Nanobody design against a PepSY domain-containing protein

This site poses a problem of mixed chemistry. Acidic side chains, which are costly to take out of water, lie among polar amides and a phenylalanine ring that favors nonpolar company. A binder has to accommodate them all on a surface built from loops, strands and helix.

The target, a PepSY domain-containing protein, has this sequence: MKRLATLAIVLAAKTTGAVAQEVDEATVGKINAMLTEMQCEVDPVNIEADDGGYELDDVFCADGQYDIKLDANLAVTEKRKE

The starting nanobody, our first lead, is: QVQLQESGGGLVQAGGSLRLSCAASGTTLSSYIVGWYRQAPGKEREFVATIGLRGVTRYADSVKGRFTISRDNAKNTVYLQMNSLKPEDTAVYYCAVRTYRDRDKYYWGQGTQVTVSS

Co-folded model of the target and the binder:
């Protein structure tokens, strides 16, 4: 999912259904900060909202690459090595 | 089209240092995970180090504490500082790039020879 920043003020209507919800910039910043503390990084386009929490795909860490799930408080609930 | 060129290899005495460079053209390295790999004669190519887009690094156990990978996105270049070199570090060193998603699809450079004499 690419960012809609250039169209940001208007933002195209979100499509219904399966498209993951956008995660706001402040939350992305908090997720990046926690990942930095874990010696990890992620492409922001791979951050998706998921039932009150977040799903991070293709997270690159010093010890490997993972898919990570976070709860609403940004606590890691799953870290699965790819 | 991604084109990678390694430089900085050569002959060095054990205990010495070398700095390898990987310069790219046809693309911007800031968009890739960049790694160094090496292949000694008669052996399979092996992982040495990688650096992610935001600077997260990984190292092979055999080089930790001796080698440092870094990137300079302004110069579109990635470096491998190799200190405390040993004869077993003798190999052709390759720069390679990949994206986060395609962990098995690499774009490779031509390689540069590093020879460590005892």
């Amino acid at each position: 999912m690419k960012r809609l920043a250039t169209l940001a003020i208007v933002l195209a209507a979100k499509t219904t259904g399966a498209v993951a919800q956008e995660v706001d910039e402040a939350t992305v910043g908090k997720i990046n900060a926690m990942l930095t503390e874990m010696q990890c990084e992620v492409d922001p386009v791979n951050i998706e909202a998921d039932d009150g929490g977040y799903e991070l795909d293709d997270v690159f860490c010093a010890d490997g690459q993972y898919d990570i799930k976070l709860d609403a408080n940004l606590a890691v609930t799953e870290k699965r090595k790819e | 089209q991604v084109q990678l060129q390694e430089s900085g290899g050569g002959l060095v005495q054990a205990g010495g240092s070398l700095r390898l460079s990987c310069a790219a053209s046809g693309t911007t390295l800031s968009s890739y995970i960049v790694g160094w790999y090496r292949q000694a004669p008669g052996k399979e190519r092996e992982f040495v180090a990688t650096i992610g887009l935001r600077g997260v690094t990984r190292y092979a156990d055999s080089v930790k504490g001796r080698f440092t990978i870094s990137r300079d996105n302004a110069k579109n270049t990635v470096y491998l500082q190799m200190n405390s070199l040993k004869p077993e570090d003798t190999a052709v060193y390759y720069c390679a790039v990949r994206t986060y998603r395609d962990r098995d699809k690499y774009y490779w450079g031509q390689g540069t020879q590093v020879t460590v004499s005892s």

Residues are numbered sequentially along each chain, with no antibody numbering scheme. None of these binders was made or tested; all structures and binding effects are predictions.

1. Is V56→R predicted to make the binder less effective at binding the target? Yes, less effective. In the current lead, this CDR2 valine nestles against the target's Q39, C40, E41, F60, C61 and A62, and its backbone hydrogen-bonds to E41. The mutant has no reliable placement. A long, charged arginine probably fits poorly in this partly nonpolar niche, despite the acid nearby.

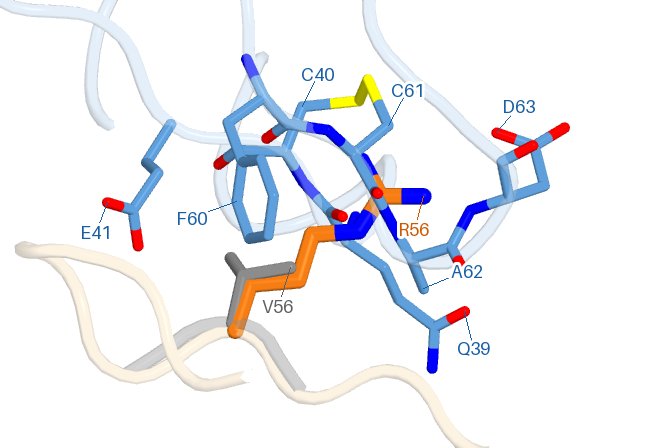
V56→R is overlaid on the earlier pose near target Q39, C40, E41 and F60, with the old side chain gray, the new one orange and target residues blue. Throughout, dashed lines are the polar contacts of just the one model drawn; the text goes by what most predictions agree on, which may be fewer bonds.

2. I'm curious: is G55→A + R58→E expected to hold the target more firmly than the current lead does? No, less firmly. In CDR2, G55 makes a backbone hydrogen bond to the target's E41, and R58 rests against its A62. The mutant's position is uncertain. Alanine may constrain the loop, or glutamate may be repelled by the acidic surface; the pair cannot tell us which.

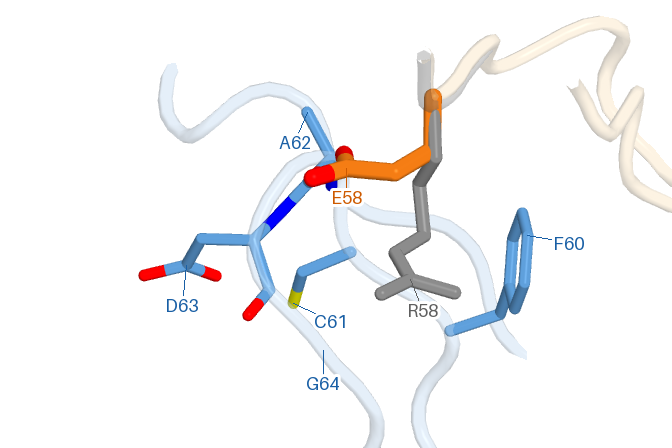
R58→E is overlaid on the earlier pose near target F60, A62 and D63.

3. Would S31→R + R58→A change the binder's predicted binding? Yes, it binds more strongly, and this mutant becomes the current lead. Neither serine nor arginine at CDR1 position 31 makes a lasting contact here, while A58 touches the target's A62 just as R58 did. A methyl group apparently suffices there, but the contacts do not explain the gain, and neither mutation can take the credit alone.

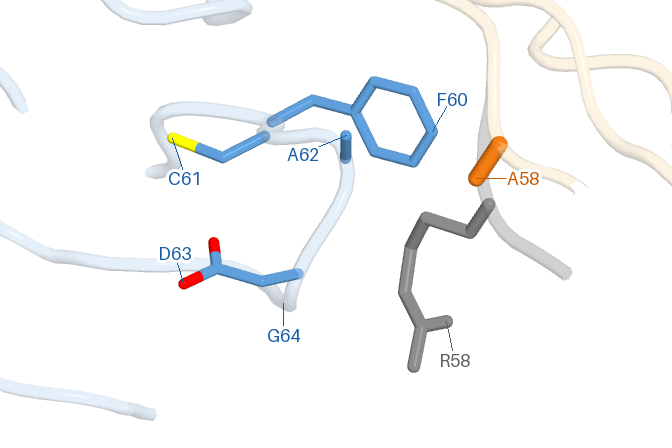
R58→A is shown beside target F60, C61 and A62.

4. Does T50→W + Y100→M make the binder less effective in the prediction? Yes, less effective. The binder's T50 only grazes the target's F60. Its Y100, in CDR3, lies against E41, D43 and F60, hydrogen-bonds to E41 and makes a backbone hydrogen bond to Q65. The mutant cannot be placed dependably. Tryptophan could crowd the interface, and methionine lacks tyrosine's ring and hydroxyl, so either may contribute.

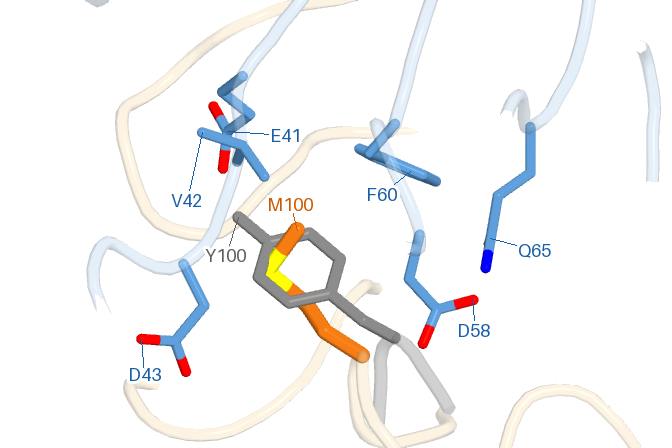
Y100→M is shown near target E41, D43, F60 and Q65.

5. Do you expect V56→I to give a firmer modelled grip than the current lead has? It holds about as firmly, and valine stays. Isoleucine keeps the backbone hydrogen bond to the target's E41 and the contacts with Q39, C40, E41 and F60, but loses those with C61 and A62. A slightly larger branched side chain seems to be tolerated, with no clear advantage in this setting.

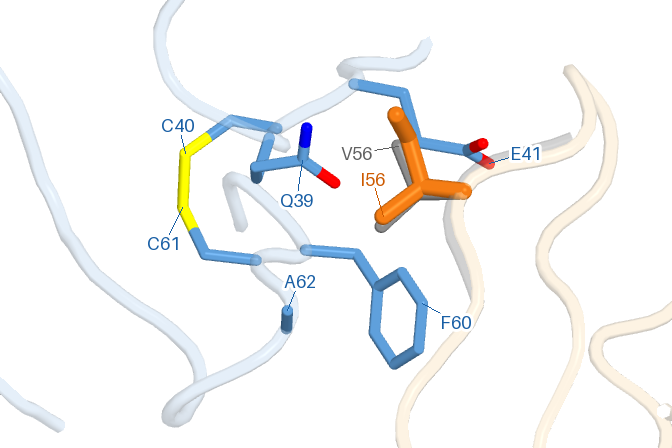
V56→I is shown among target Q39, C40, E41, F60, C61 and A62.

6. Would I33→L + R103→T alter the computed binding? Yes, it strengthens it, and both mutations carry forward. In CDR1, L33 meets the target's F60 as isoleucine did. In CDR3, T103 gives up arginine's contact with Q65 and its salt bridge to E82. Elsewhere, the binder's T50 settles against F60 and V56 leaves A62. A better fit around F60 may outweigh the lost salt bridge, though the mutations' separate effects are unknown.

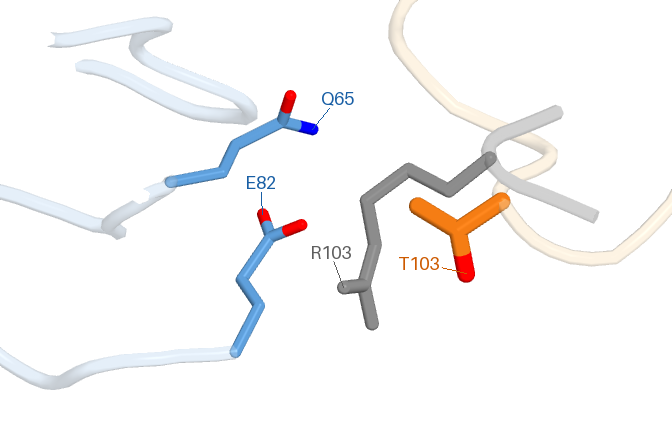
R103→T is shown with target Q65 and E82.

7. Is the binder predicted to be less effective with V56→M? Yes, less effective. Methionine keeps valine's neighbors, the target's Q39, C40, E41, F60 and C61, and the backbone hydrogen bond. The binder's R31 gains a salt bridge to D43 and L53 also reaches D43, while Y100 loses that residue and A58 loses A62. These exchanges do not clearly explain the decline; perhaps a flexible, unbranched chain steadies the loop less well.

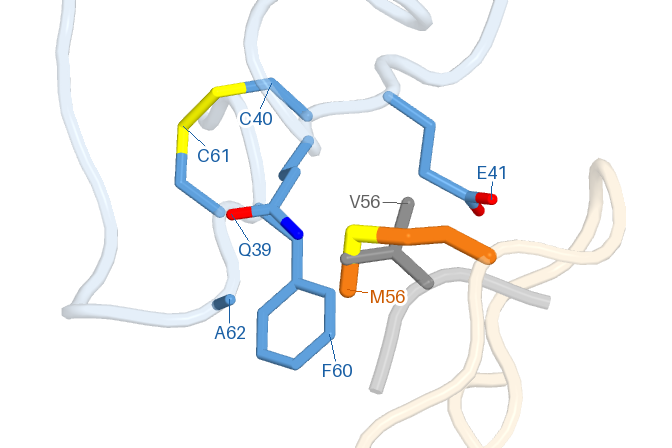
V56→M is shown among target Q39, C40, E41, F60 and C61.

8. I'd welcome your view: does T57→Q + Y100→N tighten the predicted hold on the target? No, the hold is far looser. In CDR2, T57 merely brushes the target's A62, whereas Y100 engages E41, D43, F60 and Q65. No trustworthy arrangement emerges for the mutant. Asparagine can form hydrogen bonds but lacks tyrosine's reach and broad face, making it the likelier cause, though Q57 is not cleared.

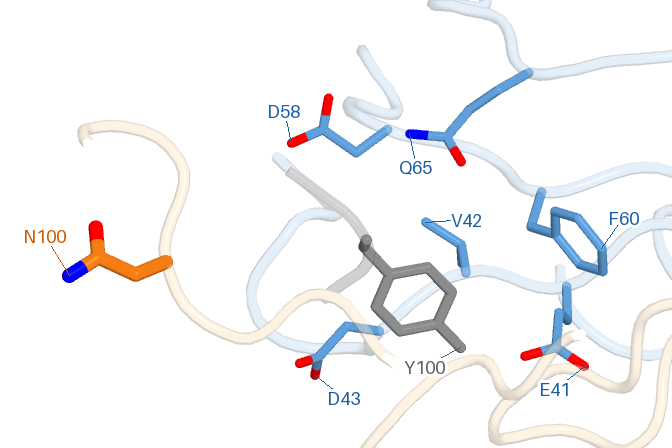
Y100→N is overlaid on the earlier pose near target E41, D43, F60 and Q65.

9. Would R54→L be expected to bind any differently from the current lead? Yes, much more weakly. This CDR2 arginine lies against the target's E41 and hydrogen-bonds to it through the backbone. With leucine, the binding position is unresolved. Leucine has the same backbone groups, so the loss probably reflects arginine's length or positive charge, both well suited to an acidic surface.

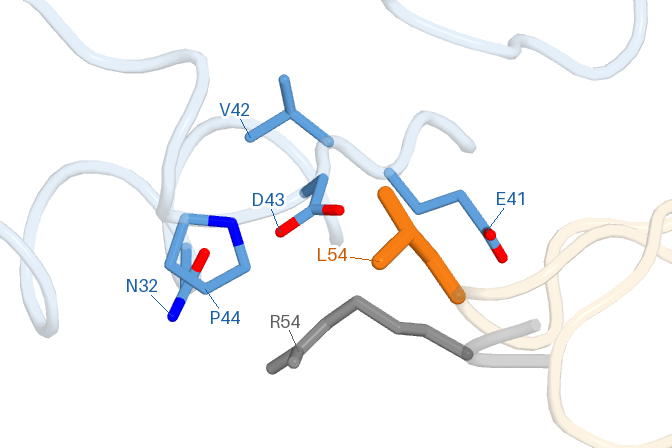
R54→L is overlaid on the earlier pose near target N32, E41 and D43.

10. Does Y100→T reduce the binder's predicted effectiveness? Yes, greatly, and the mutant has no convincing placement. Threonine retains a hydroxyl, but on a side chain probably too short to span the target's E41, D43 and F60 as tyrosine does. Because this mutation stands alone, it shows that position 100 matters in its own right.

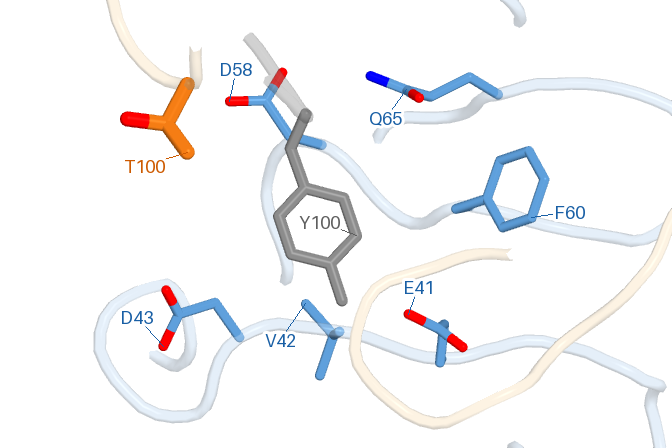
Y100→T is overlaid on the earlier pose near target E41, D43, F60 and Q65.

11. I wonder, is the target modelled as more firmly bound after G52→L? No, far less firmly. This CDR2 glycine makes only glancing contact with the target's E41 and F60, yet the leucine mutant cannot be positioned with confidence. Glycine may leave room for the loop to approach, or allow a backbone shape that leucine resists. A residue with little contact is not necessarily free to change.

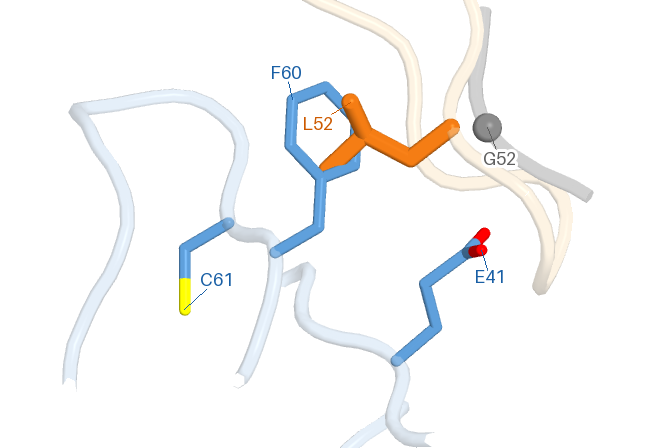
G52→L is overlaid on the earlier pose near target E41, F60 and C61.

12. Would L53→S + Y100→I make a difference to predicted binding? Yes, binding is much weaker. In CDR2, L53 contributes a backbone hydrogen bond to the target's E41, while Y100 supplies both packing and hydrogen bonds. The mutant's contacts cannot be read reliably. Isoleucine offers neither an aromatic ring nor a hydroxyl, which could account for the loss, but this pair leaves serine's effect open.

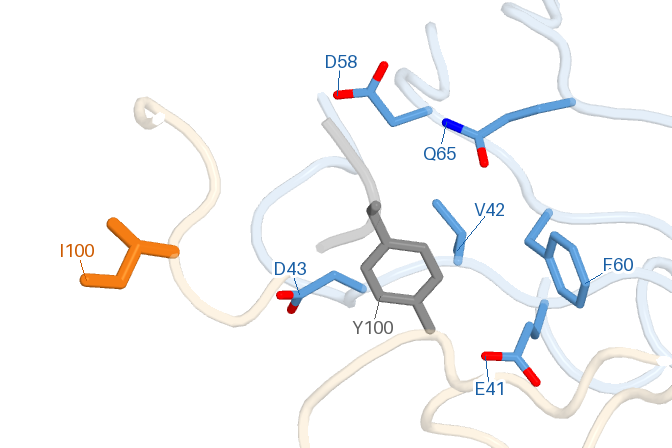
Y100→I is overlaid on the earlier pose near target E41, D43, F60 and Q65.

13. Is L53→S alone computed to make the binder less effective? No, more effective, and it joins the current lead. Serine keeps the backbone hydrogen bond to the target's E41 and adds one through its hydroxyl, a plausible source of the gain. The binder also shifts, bringing its A58 against F60 and its D102 near the similarly charged E82. This result points to Y100→I as the liability in the previous mutant.

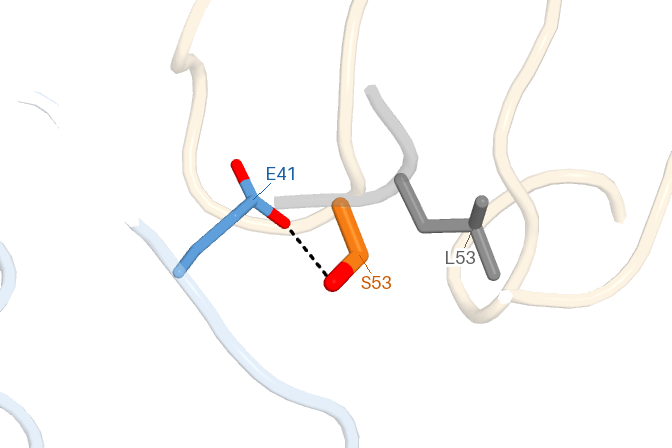
L53→S is shown with target E41.

14. What do you think: does V56→I, made in this lead, give a firmer predicted hold? Yes, firmer, and isoleucine is kept. Like valine, it touches the target's Q39, C40, E41, F60 and C61 and makes the backbone hydrogen bond to E41. The extra carbon may fill the niche better now that the binder has shifted, though the contacts do not establish this. The same mutation was neutral in mutant 5, so its value depends on the rest of the design.

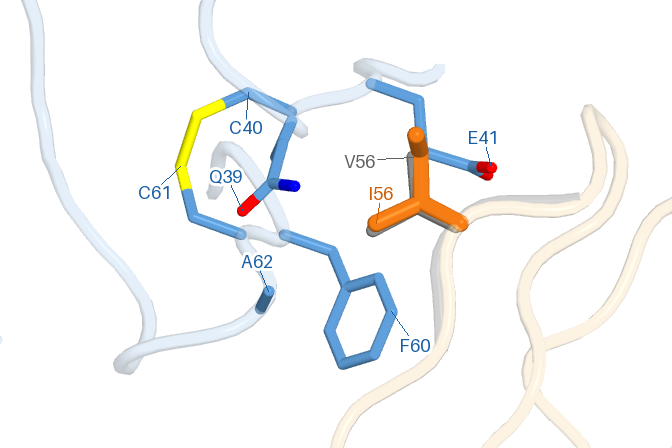
V56→I is shown among target Q39, C40, E41, F60 and C61.

15. Would L33→A + R54→L change how strongly the binder is expected to bind? Yes, it binds far more weakly. The binder's L33 leans on the target's F60, and R54 now lies along N32 as well as E41. The mutant finds no dependable orientation. Alanine would cover less of the phenyl ring, but R54→L was already very damaging alone, so the cost of A33 is unknown.

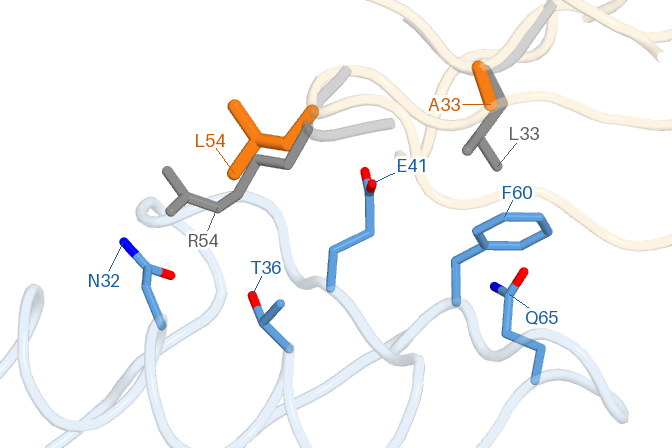
L33→A + R54→L is overlaid on the earlier pose near target N32, E41 and F60.

16. Does R101→Y leave the binder less effective, as modelled? Yes, far less effective. This CDR3 arginine makes only marginal contact with the target's D58, and the mutant's placement is uncertain, so direct contacts explain little. Arginine may offer longer-range attraction to the acidic surface, or support the loop shape that presents the neighboring Y100.

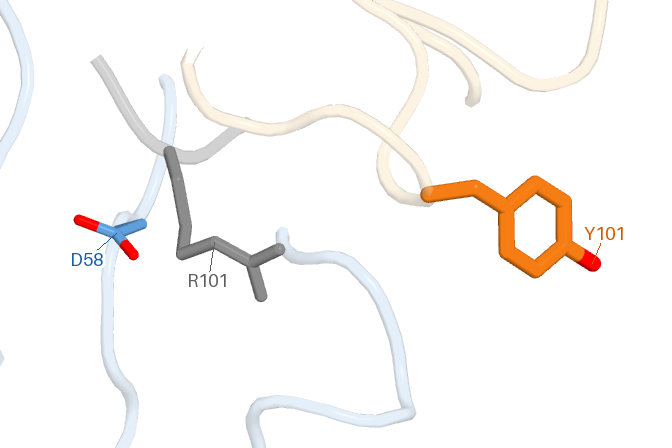
R101→Y is overlaid on the earlier pose near target D58.

17. I'm curious whether R54→L alone, in the current lead, is predicted to bind more firmly. Does it? No, much less firmly. The binder shifts, and leucine only skims the target's N32, losing arginine's contact with E41 and the backbone hydrogen bond. This suggests that a side chain can hold its own backbone in place for bonding, and it agrees with mutant 9.

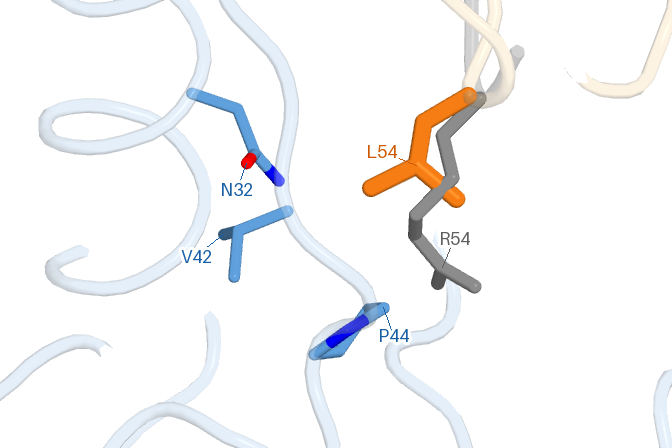
R54→L is shown near target N32, V42 and P44, with the earlier binder overlaid on the new pose.

18. Would G55→D shift the computed binding strength? Yes, it becomes far weaker. The binder's G55 makes a backbone hydrogen bond to the target's E41, and the mutant has no credible bound arrangement. Aspartate would bring a negative charge near that glutamate while restricting the backbone. The decline in mutant 2, which included G55→A, also fits a need for glycine, without proving it.

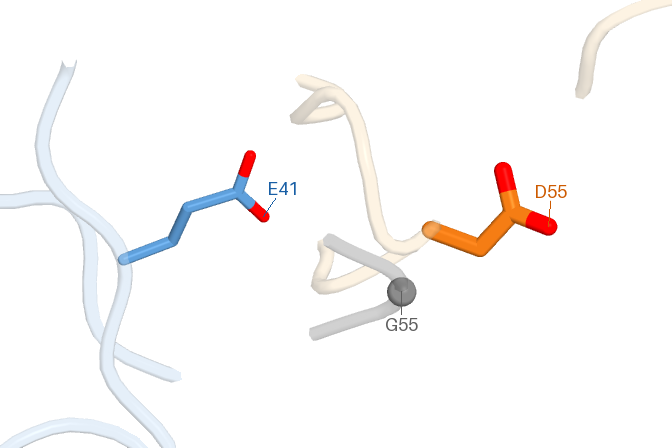
G55→D is shown with target E41.

19. Is R54→L + A58→K predicted to make the binder less effective? Yes, much less effective. The binder's R54 contacts the target's N32 and E41, and A58 sits against F60 and A62. Where the mutant would bind is unclear. Lysine restores the net charge but evidently does not make up for the lost arginine; whether it does harm of its own cannot be separated out.

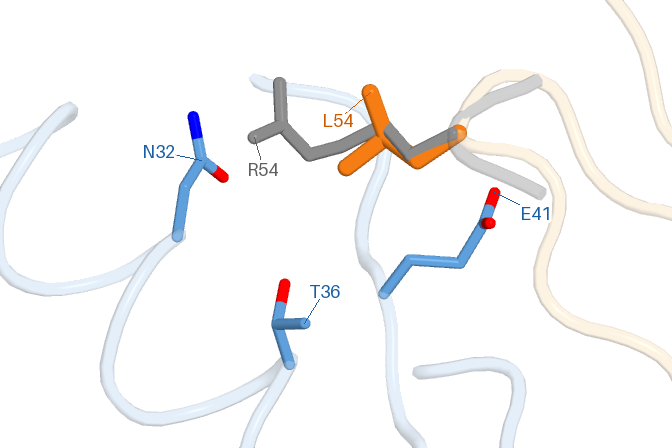
R54→L is overlaid on the earlier pose near target N32, T36 and E41.

The best design is mutant 14, which carries S31→R + I33→L + L53→S + V56→I + R58→A + R103→T. It is predicted to bind far better than the starting nanobody, with a confidently modelled interface.

Its sequence is: QVQLQESGGGLVQAGGSLRLSCAASGTTLSRYLVGWYRQAPGKEREFVATIGSRGITAYADSVKGRFTISRDNAKNTVYLQMNSLKPEDTAVYYCAVRTYRDTDKYYWGQGTQVTVSS

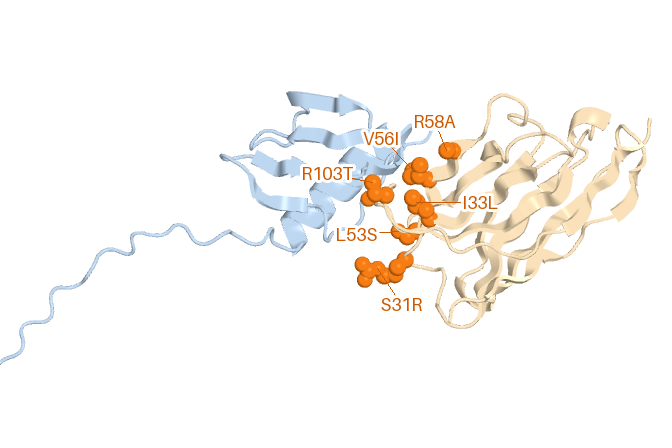
The final complex is shown with the target pale blue, the binder pale orange and side chains that differ from the start as orange spheres.

The predictions favor a binder organized around the target's E41 and F60. E41 takes backbone hydrogen bonds from binder positions 53 to 56 and side-chain hydrogen bonds from S53 and Y100. That arrangement favors a small hydroxyl side chain at 53, glycine at 52 and 55, and the long, positive arginine at 54. Position 56 suits a branched nonpolar residue, with isoleucine preferred in the final setting. The binder's L33, T50, I56, A58 and Y100 gather around F60, and tyrosine's combination of ring and hydroxyl is unmatched by the replacement tried alone or those tried in pairs.

Around this core, the predictions favor keeping the binder's R101, although it makes little contact. R98 hydrogen-bonds to the target's Q65 and R31 forms a salt bridge with D43 in the final model, but neither is tested alone, and the original salt bridge to E82 appears dispensable. The binder's D102 remains near the acidic D58 and E82, a possible but untested liability. The changes to avoid, by these predictions, are bulk at 52, an acid at 55, leucine at 54, long flexible side chains at 56, and the loss of tyrosine at 100 or arginine at 101.